The target is a NIF system FeS cluster assembly NifU N-terminal domain-containing protein from unclassified Candidatus Altiarchaeales.

Target sequence: MRDMDKLDKFARDLQEAILKDEKKKYSEKVVQLWLNPENVRRMTDPDGAALMKGVCGDTVEIYLSIRNNKIYDASFFTDGCGPTVACGSLVTELVKGKSIEDALKLSPASIIDALDGLPEENIHCAILAINTLHKAIADYLLKNF

Starting minibinder sequence: NKELRDAVRDFLIDNGFSEKRATRLMAHPRALRLLAELYIALVNGEDIDEAFEKQEEKLEAEQ

Structure prediction before any mutation:
């Protein structure tokens, strides 16, 4: 198909509409992390990984590279909504450079605070992201002990 | 529908979108619906220019 310029224009128009729609519902931090997420990729040969399906049907995948009890790389993938994208991006950024012990201290409440809040209907997105992180860490620990 | 959602993602990737850009767009329900409708129109052989024009008009009307 030779219409990449048309598709690109339509995608840009969609992005502008998303920005208008979601500024009413969400904090600026949520919108920014949704529109420019970090760490969206599936990692090859991770030291720990997990996939979880949330109550809304969203799935979150988290991948960790761990050396000397420290997370030096983290990534995620999701087919979920904007708040889930924002949570995945934030969680994977926050754990980089942390020890396993410090990463386990991240909670849904700490993520929601860092996002300047989430609507009640989206709190499950933070829970899903944190549970997936903890499961990815557990995967690493089970493989190495 | 997971199968349609996966097909829309593949369509975007095949047309040069990064995983980041596809994830960003598909995470919005209205954007996903409009993209899915566009994909179906193109797969069904509708005129390319008309298919894009129709979806742009729908986007404008919904704002």

Every structure described here, and every gain, loss or tie, is estimated by computation rather than measured.

The first mutant changes binder Asn15 to Ser, and predicted affinity decreases sharply relative to the starting design, which serves as the baseline. Asn15, in helix 1, rests against target Leu7. The mutant has no reliable modelled placement on the target, so its contacts cannot be read. The shorter serine may leave Leu7 less well covered.

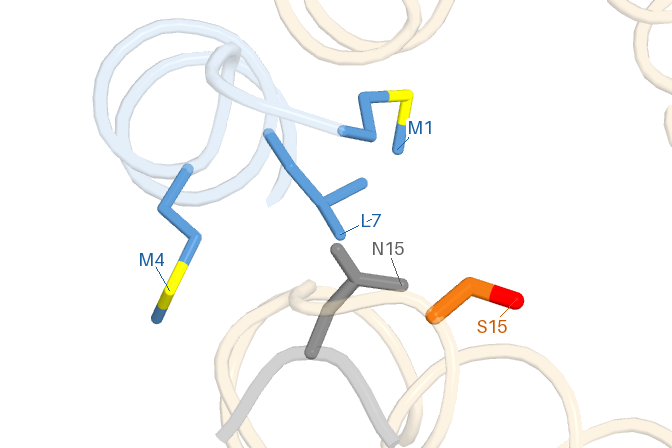
Binder Asn15 to Ser near target Met1, Met4 and Leu7, with the old side chain in gray, the new one in orange and target residues in blue. Here and below, any dashes link polar atoms that lie close in one sampled model; the text goes by what most predictions agree on, which may be fewer bonds.

Mutating binder Leu38 to Ala and Asp49 to Glu gives a design that scores far below the baseline, with no dependable pose. Leu38 in helix 3 normally meets target Phe10, and Asp49 in helix 4 forms a salt bridge with target Lys6. Glutamate keeps the charge while alanine gives up hydrophobic surface, which makes Leu38 to Ala the likelier cause, though neither mutation is tested alone.

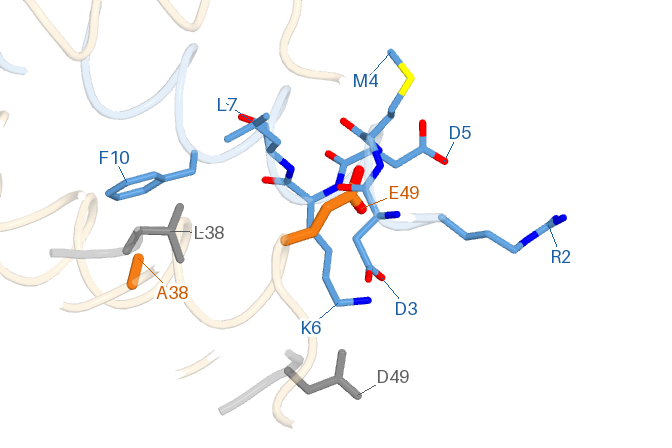
Binder Leu38 to Ala and Asp49 to Glu, with target Asp3, Lys6, Leu7 and Phe10.

With binder Ala27 to Leu, the design badly underperforms the baseline in silico. Ala27, in helix 2, nestles against target Trp34 and Cys81, close enough for a backbone-to-backbone hydrogen bond with target Gly82. The mutant's placement is uncertain, plausibly because a larger side chain holds the two backbones apart.

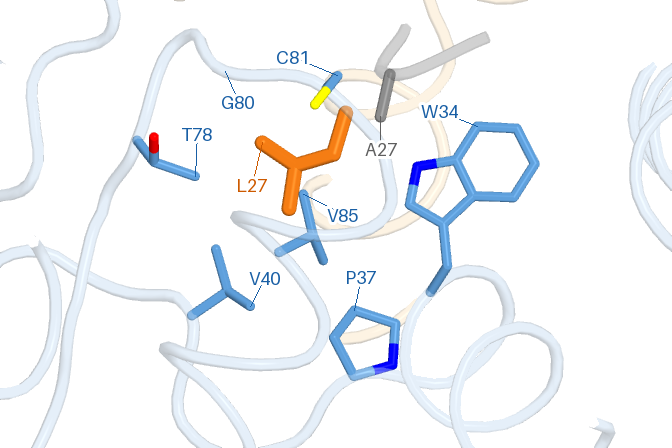
Binder Ala27 to Leu, with target Trp34, Cys81 and Val85.

Binder His28 to Ser increases predicted affinity and becomes the new baseline. From the loop after helix 2, histidine touches target Ile18, Asp21 and Trp34 and hydrogen-bonds to Asp21. Serine keeps the Ile18 and Trp34 contacts but gives up Asp21. Losing a hydrogen bond does not explain a gain, although a small residue may fit this turn more easily.

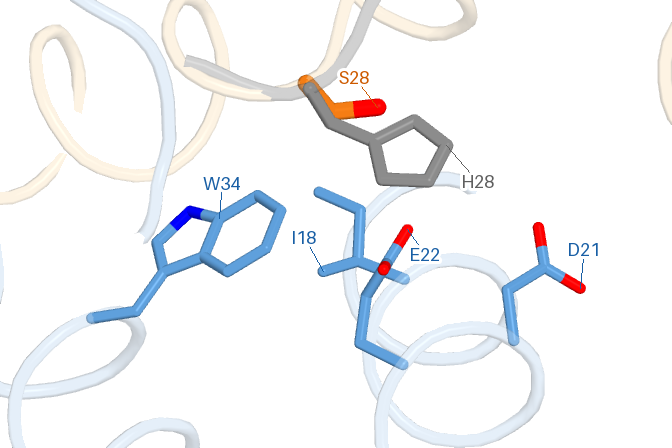
Binder His28 to Ser, with target Ile18, Asp21, Glu22 and Trp34.

The mutant carrying binder Leu25 to Arg scores well below the baseline and cannot be placed with confidence. Leu25, in helix 2, lies against target Ala11 and Gln15. Arginine would bring a long, charged side chain into a spot that suits leucine, and partly burying that charge is probably costly.

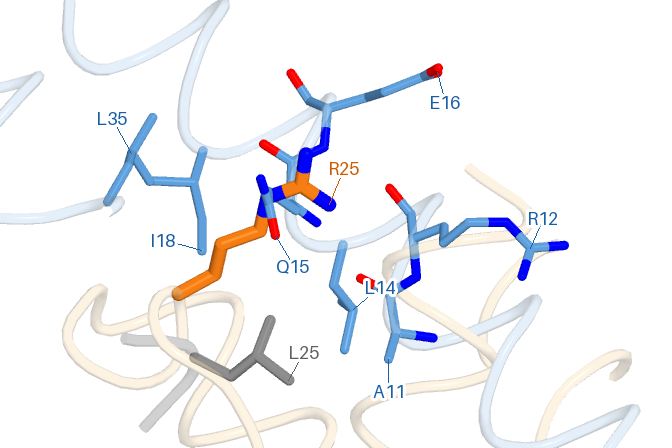
Binder Leu25 to Arg, with target Ala11, Leu14 and Gln15.

Changing binder Asp6 to Ser and Ser28 back to His brings a large decrease in predicted affinity. Position 6, in helix 1, has no lasting target contact with either residue. His28 touches target Ile18, Glu22 and Trp34 and hydrogen-bonds to target Asp21 and Glu22, while binder Lys20 gains packing against target Asn36. These extra contacts do not account for the drop. Its direction agrees with the earlier preference for Ser28, but the mutation at position 6 may contribute.

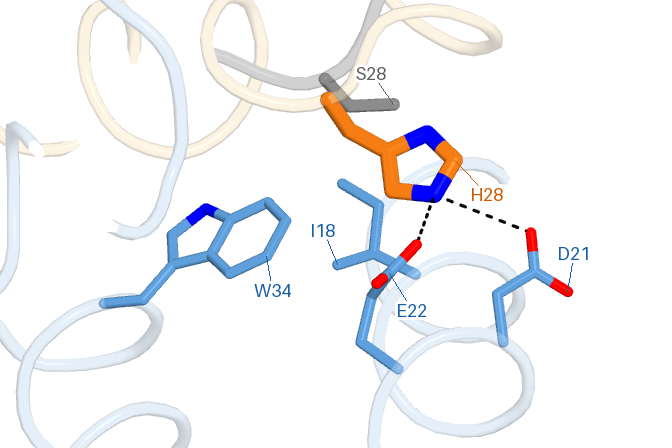
Binder Ser28 to His, with target Ile18, Asp21, Glu22 and Trp34.

Binder Leu35 to Ala underperforms the baseline by a wide margin in silico, and no trustworthy pose emerges. Leu35 reaches from helix 3 to Phe10 and Leu14, hydrophobic neighbours on one face of a target helix. Trimming it to a methyl group likely leaves a gap against that face.

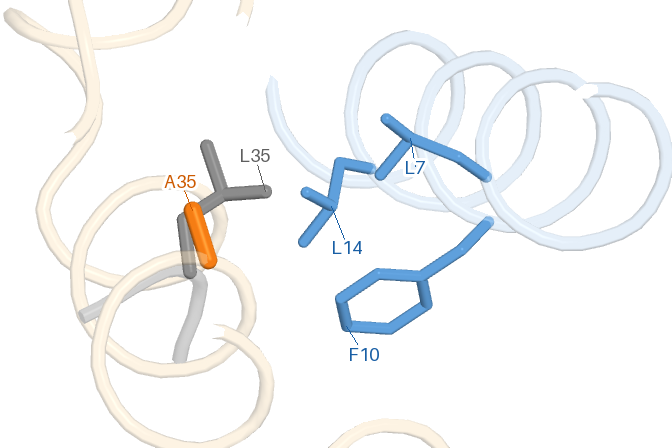
Binder Leu35 to Ala, with target Leu7, Phe10 and Leu14.

Predicted affinity decreases steeply when binder Phe17 to Leu is paired with Pro29 to Val. Phe17, in the loop after helix 1, covers target Leu7 and Ala11, while Pro29 begins helix 3 and makes no consistent target contact. The mutant's pose is unresolved. Leucine may cover less than the ring does, or losing proline may disturb the start of the helix.

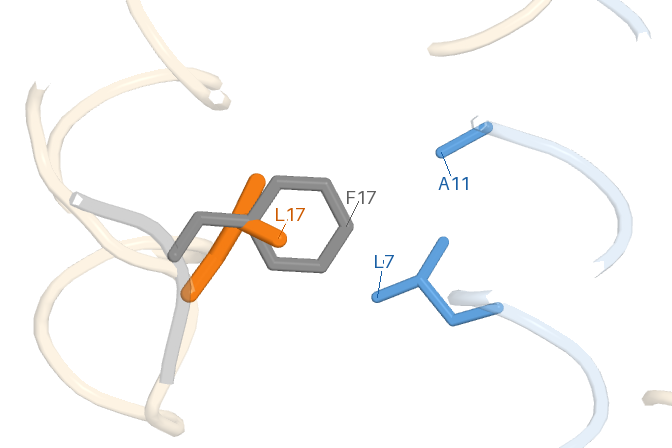
Binder Phe17 to Leu, with target Leu7 and Ala11.

Binder Phe17 to Tyr together with Glu19 to Lys scores far below the baseline, also without a credible pose. Tyrosine adds a polar hydroxyl to the ring that meets target Leu7 and Ala11. Lysine reverses the charge of a helix 2 residue that only grazes target Val40 and Phe77. Both mutants at position 17 suggest that phenylalanine fits closely, but each includes another mutation that could be responsible.

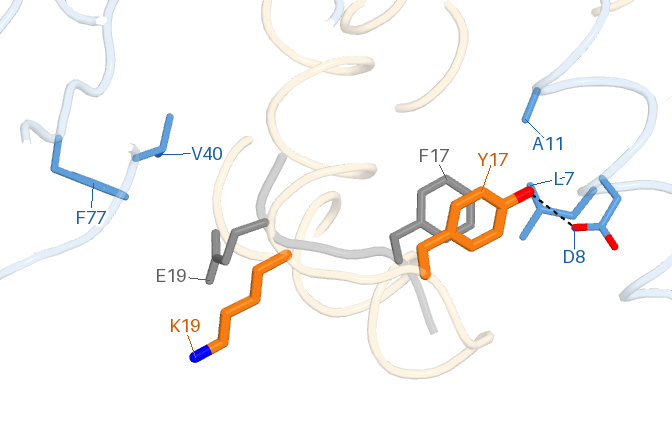
Binder Phe17 to Tyr and Glu19 to Lys, with target Leu7, Ala11, Val40 and Phe77.

A mutant combining binder Lys20 to Arg with Ala27 to Lys heavily underperforms in silico, and its position on the target is uncertain. In the baseline, Lys20 in helix 2 hydrogen-bonds to target Asn36 and leans on target Pro37. Arginine keeps the charge but changes the geometry. Since leucine alone fares so poorly at position 27, crowding by lysine near target Trp34 and Cys81 is a reasonable explanation, without ruling out a cost at position 20.

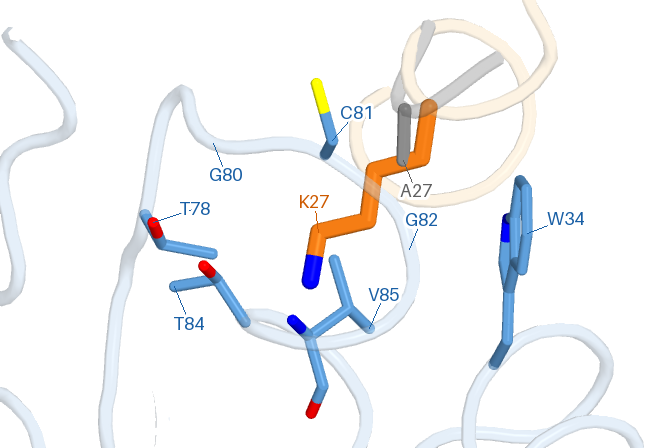
Binder Ala27 to Lys, with target Trp34, Cys81 and Gly82.

Binder Arg24 to Asp causes a large decrease in predicted affinity and leaves no convincing pose. Arg24, in helix 2, lies against target Gln15, Trp34 and Leu35. It hydrogen-bonds to Gln15 and the Leu35 backbone, and its own backbone bonds to Trp34. Aspartate would put a negative charge near hydrophobic side chains and backbone carbonyls, probably an unfavorable setting.

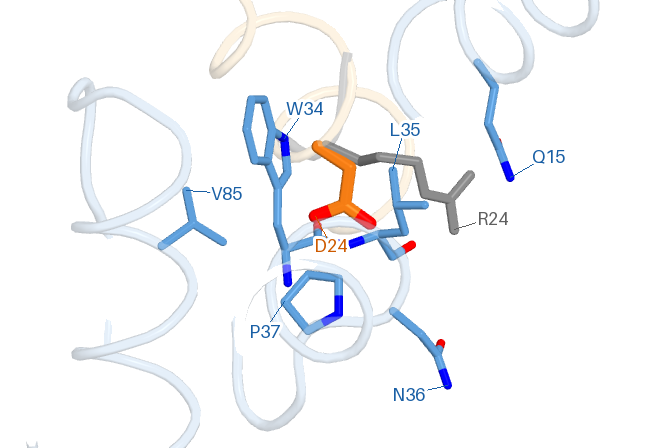
Binder Arg24 to Asp, with target Gln15, Trp34 and Leu35.

With binder Gln63 to Asn, the mutant scores about level with the baseline, which is kept. This terminal residue brushes target Ala17 and Lys20 as glutamine, and just Ala17 as asparagine. Binder Ala31 also picks up contact with target Ile18. A conservative mutation at the edge of the interface appears to matter little.

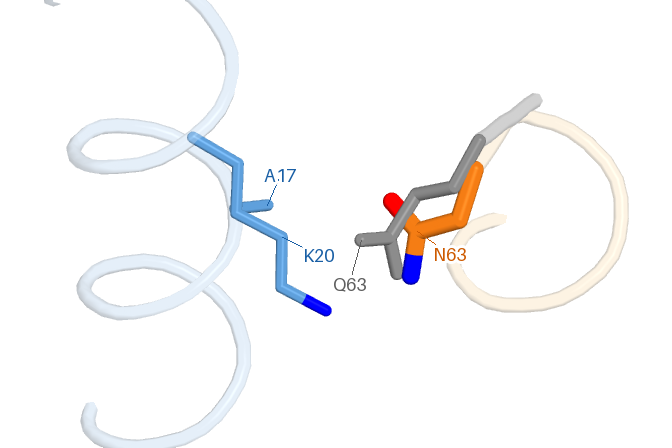
Binder Gln63 to Asn, with target Ala17 and Lys20.

Replacing binder Phe11 with Glu sends the design far below the baseline in silico. Phe11, in helix 1, is part of the group surrounding target Leu7. The mutant has no reliable placement, and exchanging an aromatic ring for a carboxylate likely spoils this hydrophobic patch.

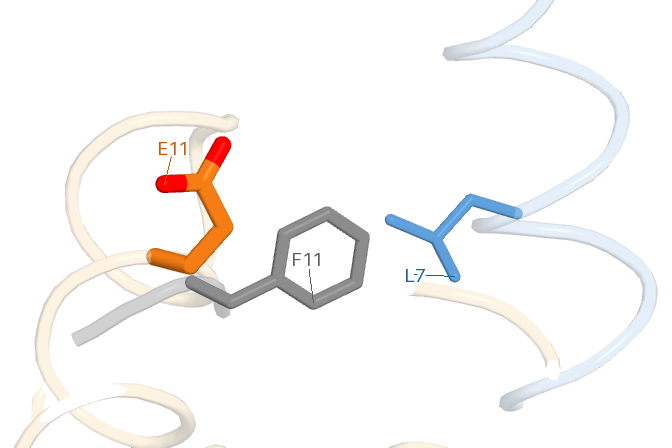
Binder Phe11 to Glu, with target Leu7.

Binder Ile48 to Val leaves predicted affinity essentially unchanged and is not carried forward. Both branched side chains touch target Asp3 from helix 4, so the extra carbon of isoleucine seems to add little.

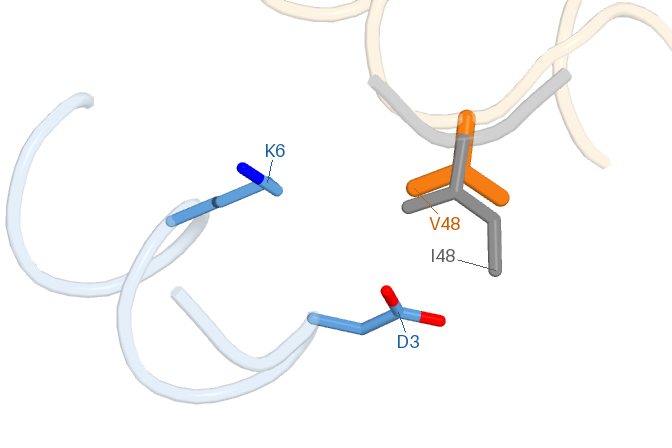
Binder Ile48 to Val, with target Asp3 and Lys6.

The mutant with binder Arg21 to Gln and Phe52 to Leu outperforms the baseline in silico and replaces it. In helix 2, Arg21 makes a salt bridge and a hydrogen bond with target Asp8, whereas Gln21 has no persistent target contact. In helix 4, Leu52 meets target Lys6, Leu7 and Phe10 just as phenylalanine does.

Elsewhere, binder Leu25 gains contact with target Leu14, binder Asp49 packs against target Lys6, and binder Glu56 hydrogen-bonds to the backbone of target Phe10. Binder Leu12 loses target Leu7. The helices may be settling into a better fit, but neither mutation can be credited separately.

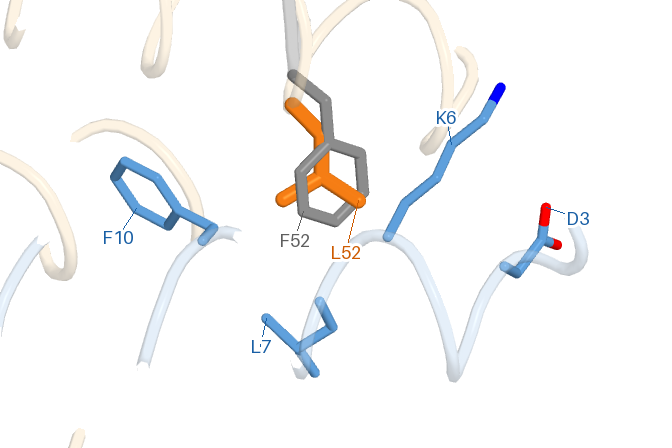
Binder Phe52 to Leu, with target Lys6, Leu7 and Phe10.

Binder Leu25 to Ala plus Leu59 to Val scores far below this baseline, with no well-defined pose. Leu25 now contacts target Leu14 and Gln15, and Leu59 in helix 4 contacts target Asp13 and Leu14. Both mutations shorten side chains around Leu14, so either or both may leave it poorly covered.

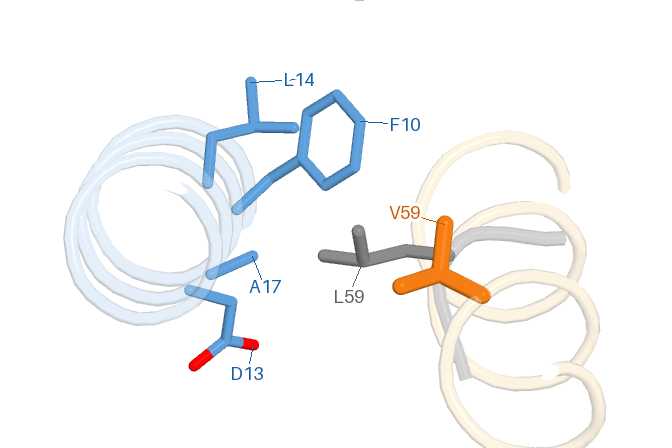
Binder Leu59 to Val, with target Phe10, Asp13, Leu14 and Ala17.

For binder Leu59 to Phe, predicted affinity decreases greatly. The ring keeps target Asp13 and Leu14 and also reaches target Phe10 and Ala17, while binder Arg9 gains a hydrogen bond to the backbone of target Thr78. However, binder Leu25 and Leu34 lose target Leu14, and binder Leu38 loses target Phe10. The bulkier residue seems to win its contacts at the expense of the surrounding packing.

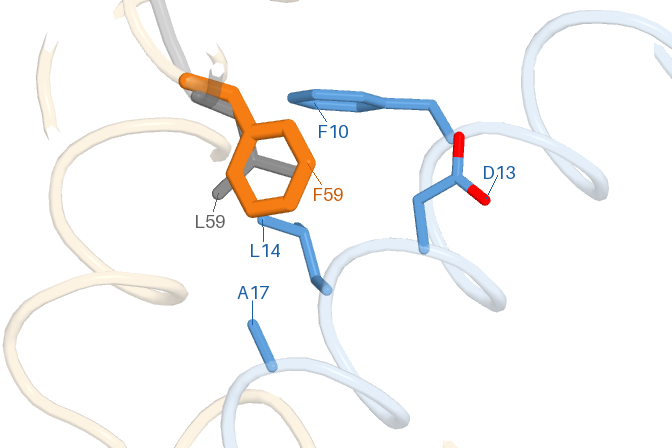
Binder Leu59 to Phe, with target Phe10, Asp13, Leu14 and Ala17.

Binder Arg24 to Ala outperforms the baseline by a large margin in silico and is adopted. Alanine gives up target Gln15 and the hydrogen bond to the target Leu35 backbone. It keeps the backbone hydrogen bond to target Trp34 and the packing against Trp34 and Leu35. Binder Lys20 gains target Val40, while binder Leu34 loses target Leu14. A small, neutral, helix-favoring residue may sit here more comfortably than either charged one. This also suggests that the poor result with Asp24 comes from aspartate itself rather than from removing arginine.

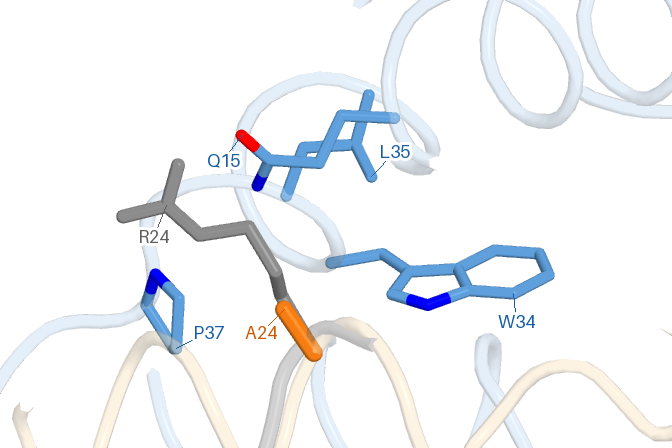
Binder Arg24 to Ala, with target Gln15, Trp34 and Leu35.

The best design carries Arg21 to Gln, Arg24 to Ala, His28 to Ser and Phe52 to Leu. It scores far above the starting design, and its interface is modelled with confidence.

Final sequence: NKELRDAVRDFLIDNGFSEKQATALMASPRALRLLAELYIALVNGEDIDEALEKQEEKLEAEQ

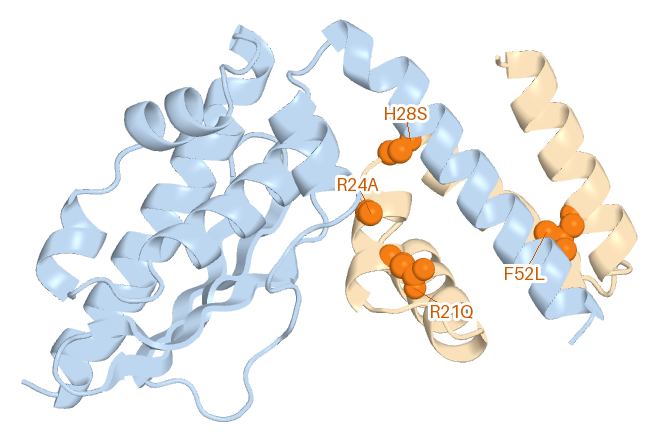
The whole final complex, with the target in pale blue, the binder in pale orange and the side chains that differ from the start as orange spheres.

The predictions favor a binder that covers target Leu7, Phe10, Ala11 and Leu14 with well-fitted hydrophobic side chains. Binder Phe11, Leu25, Leu35 and Leu59 have support from single mutations, as does the polar Asn15 beside target Leu7. Support for binder Phe17 and Leu38 comes only from paired mutations, and leucine suffices at position 52. Near target Ile18, Trp34, Leu35 and Cys81, small residues are favored: binder Ala24 and Ala27, which make backbone hydrogen bonds to the target, and Ser28 in the turn.

Around these patches, the final model retains salt bridges from binder Arg30, Asp49 and Glu56 to target Asp21, Lys6 and Lys9 respectively, though their individual value is untested. Binder positions 48 and 63 tolerate conservative mutations. The predictions argue against charge at binder positions 11, 24 and 25, extra bulk at 27 and 59, and shorter side chains at 15 and 35. They also caution against pursuing polar contacts for their own sake, since every improved mutant gives some up.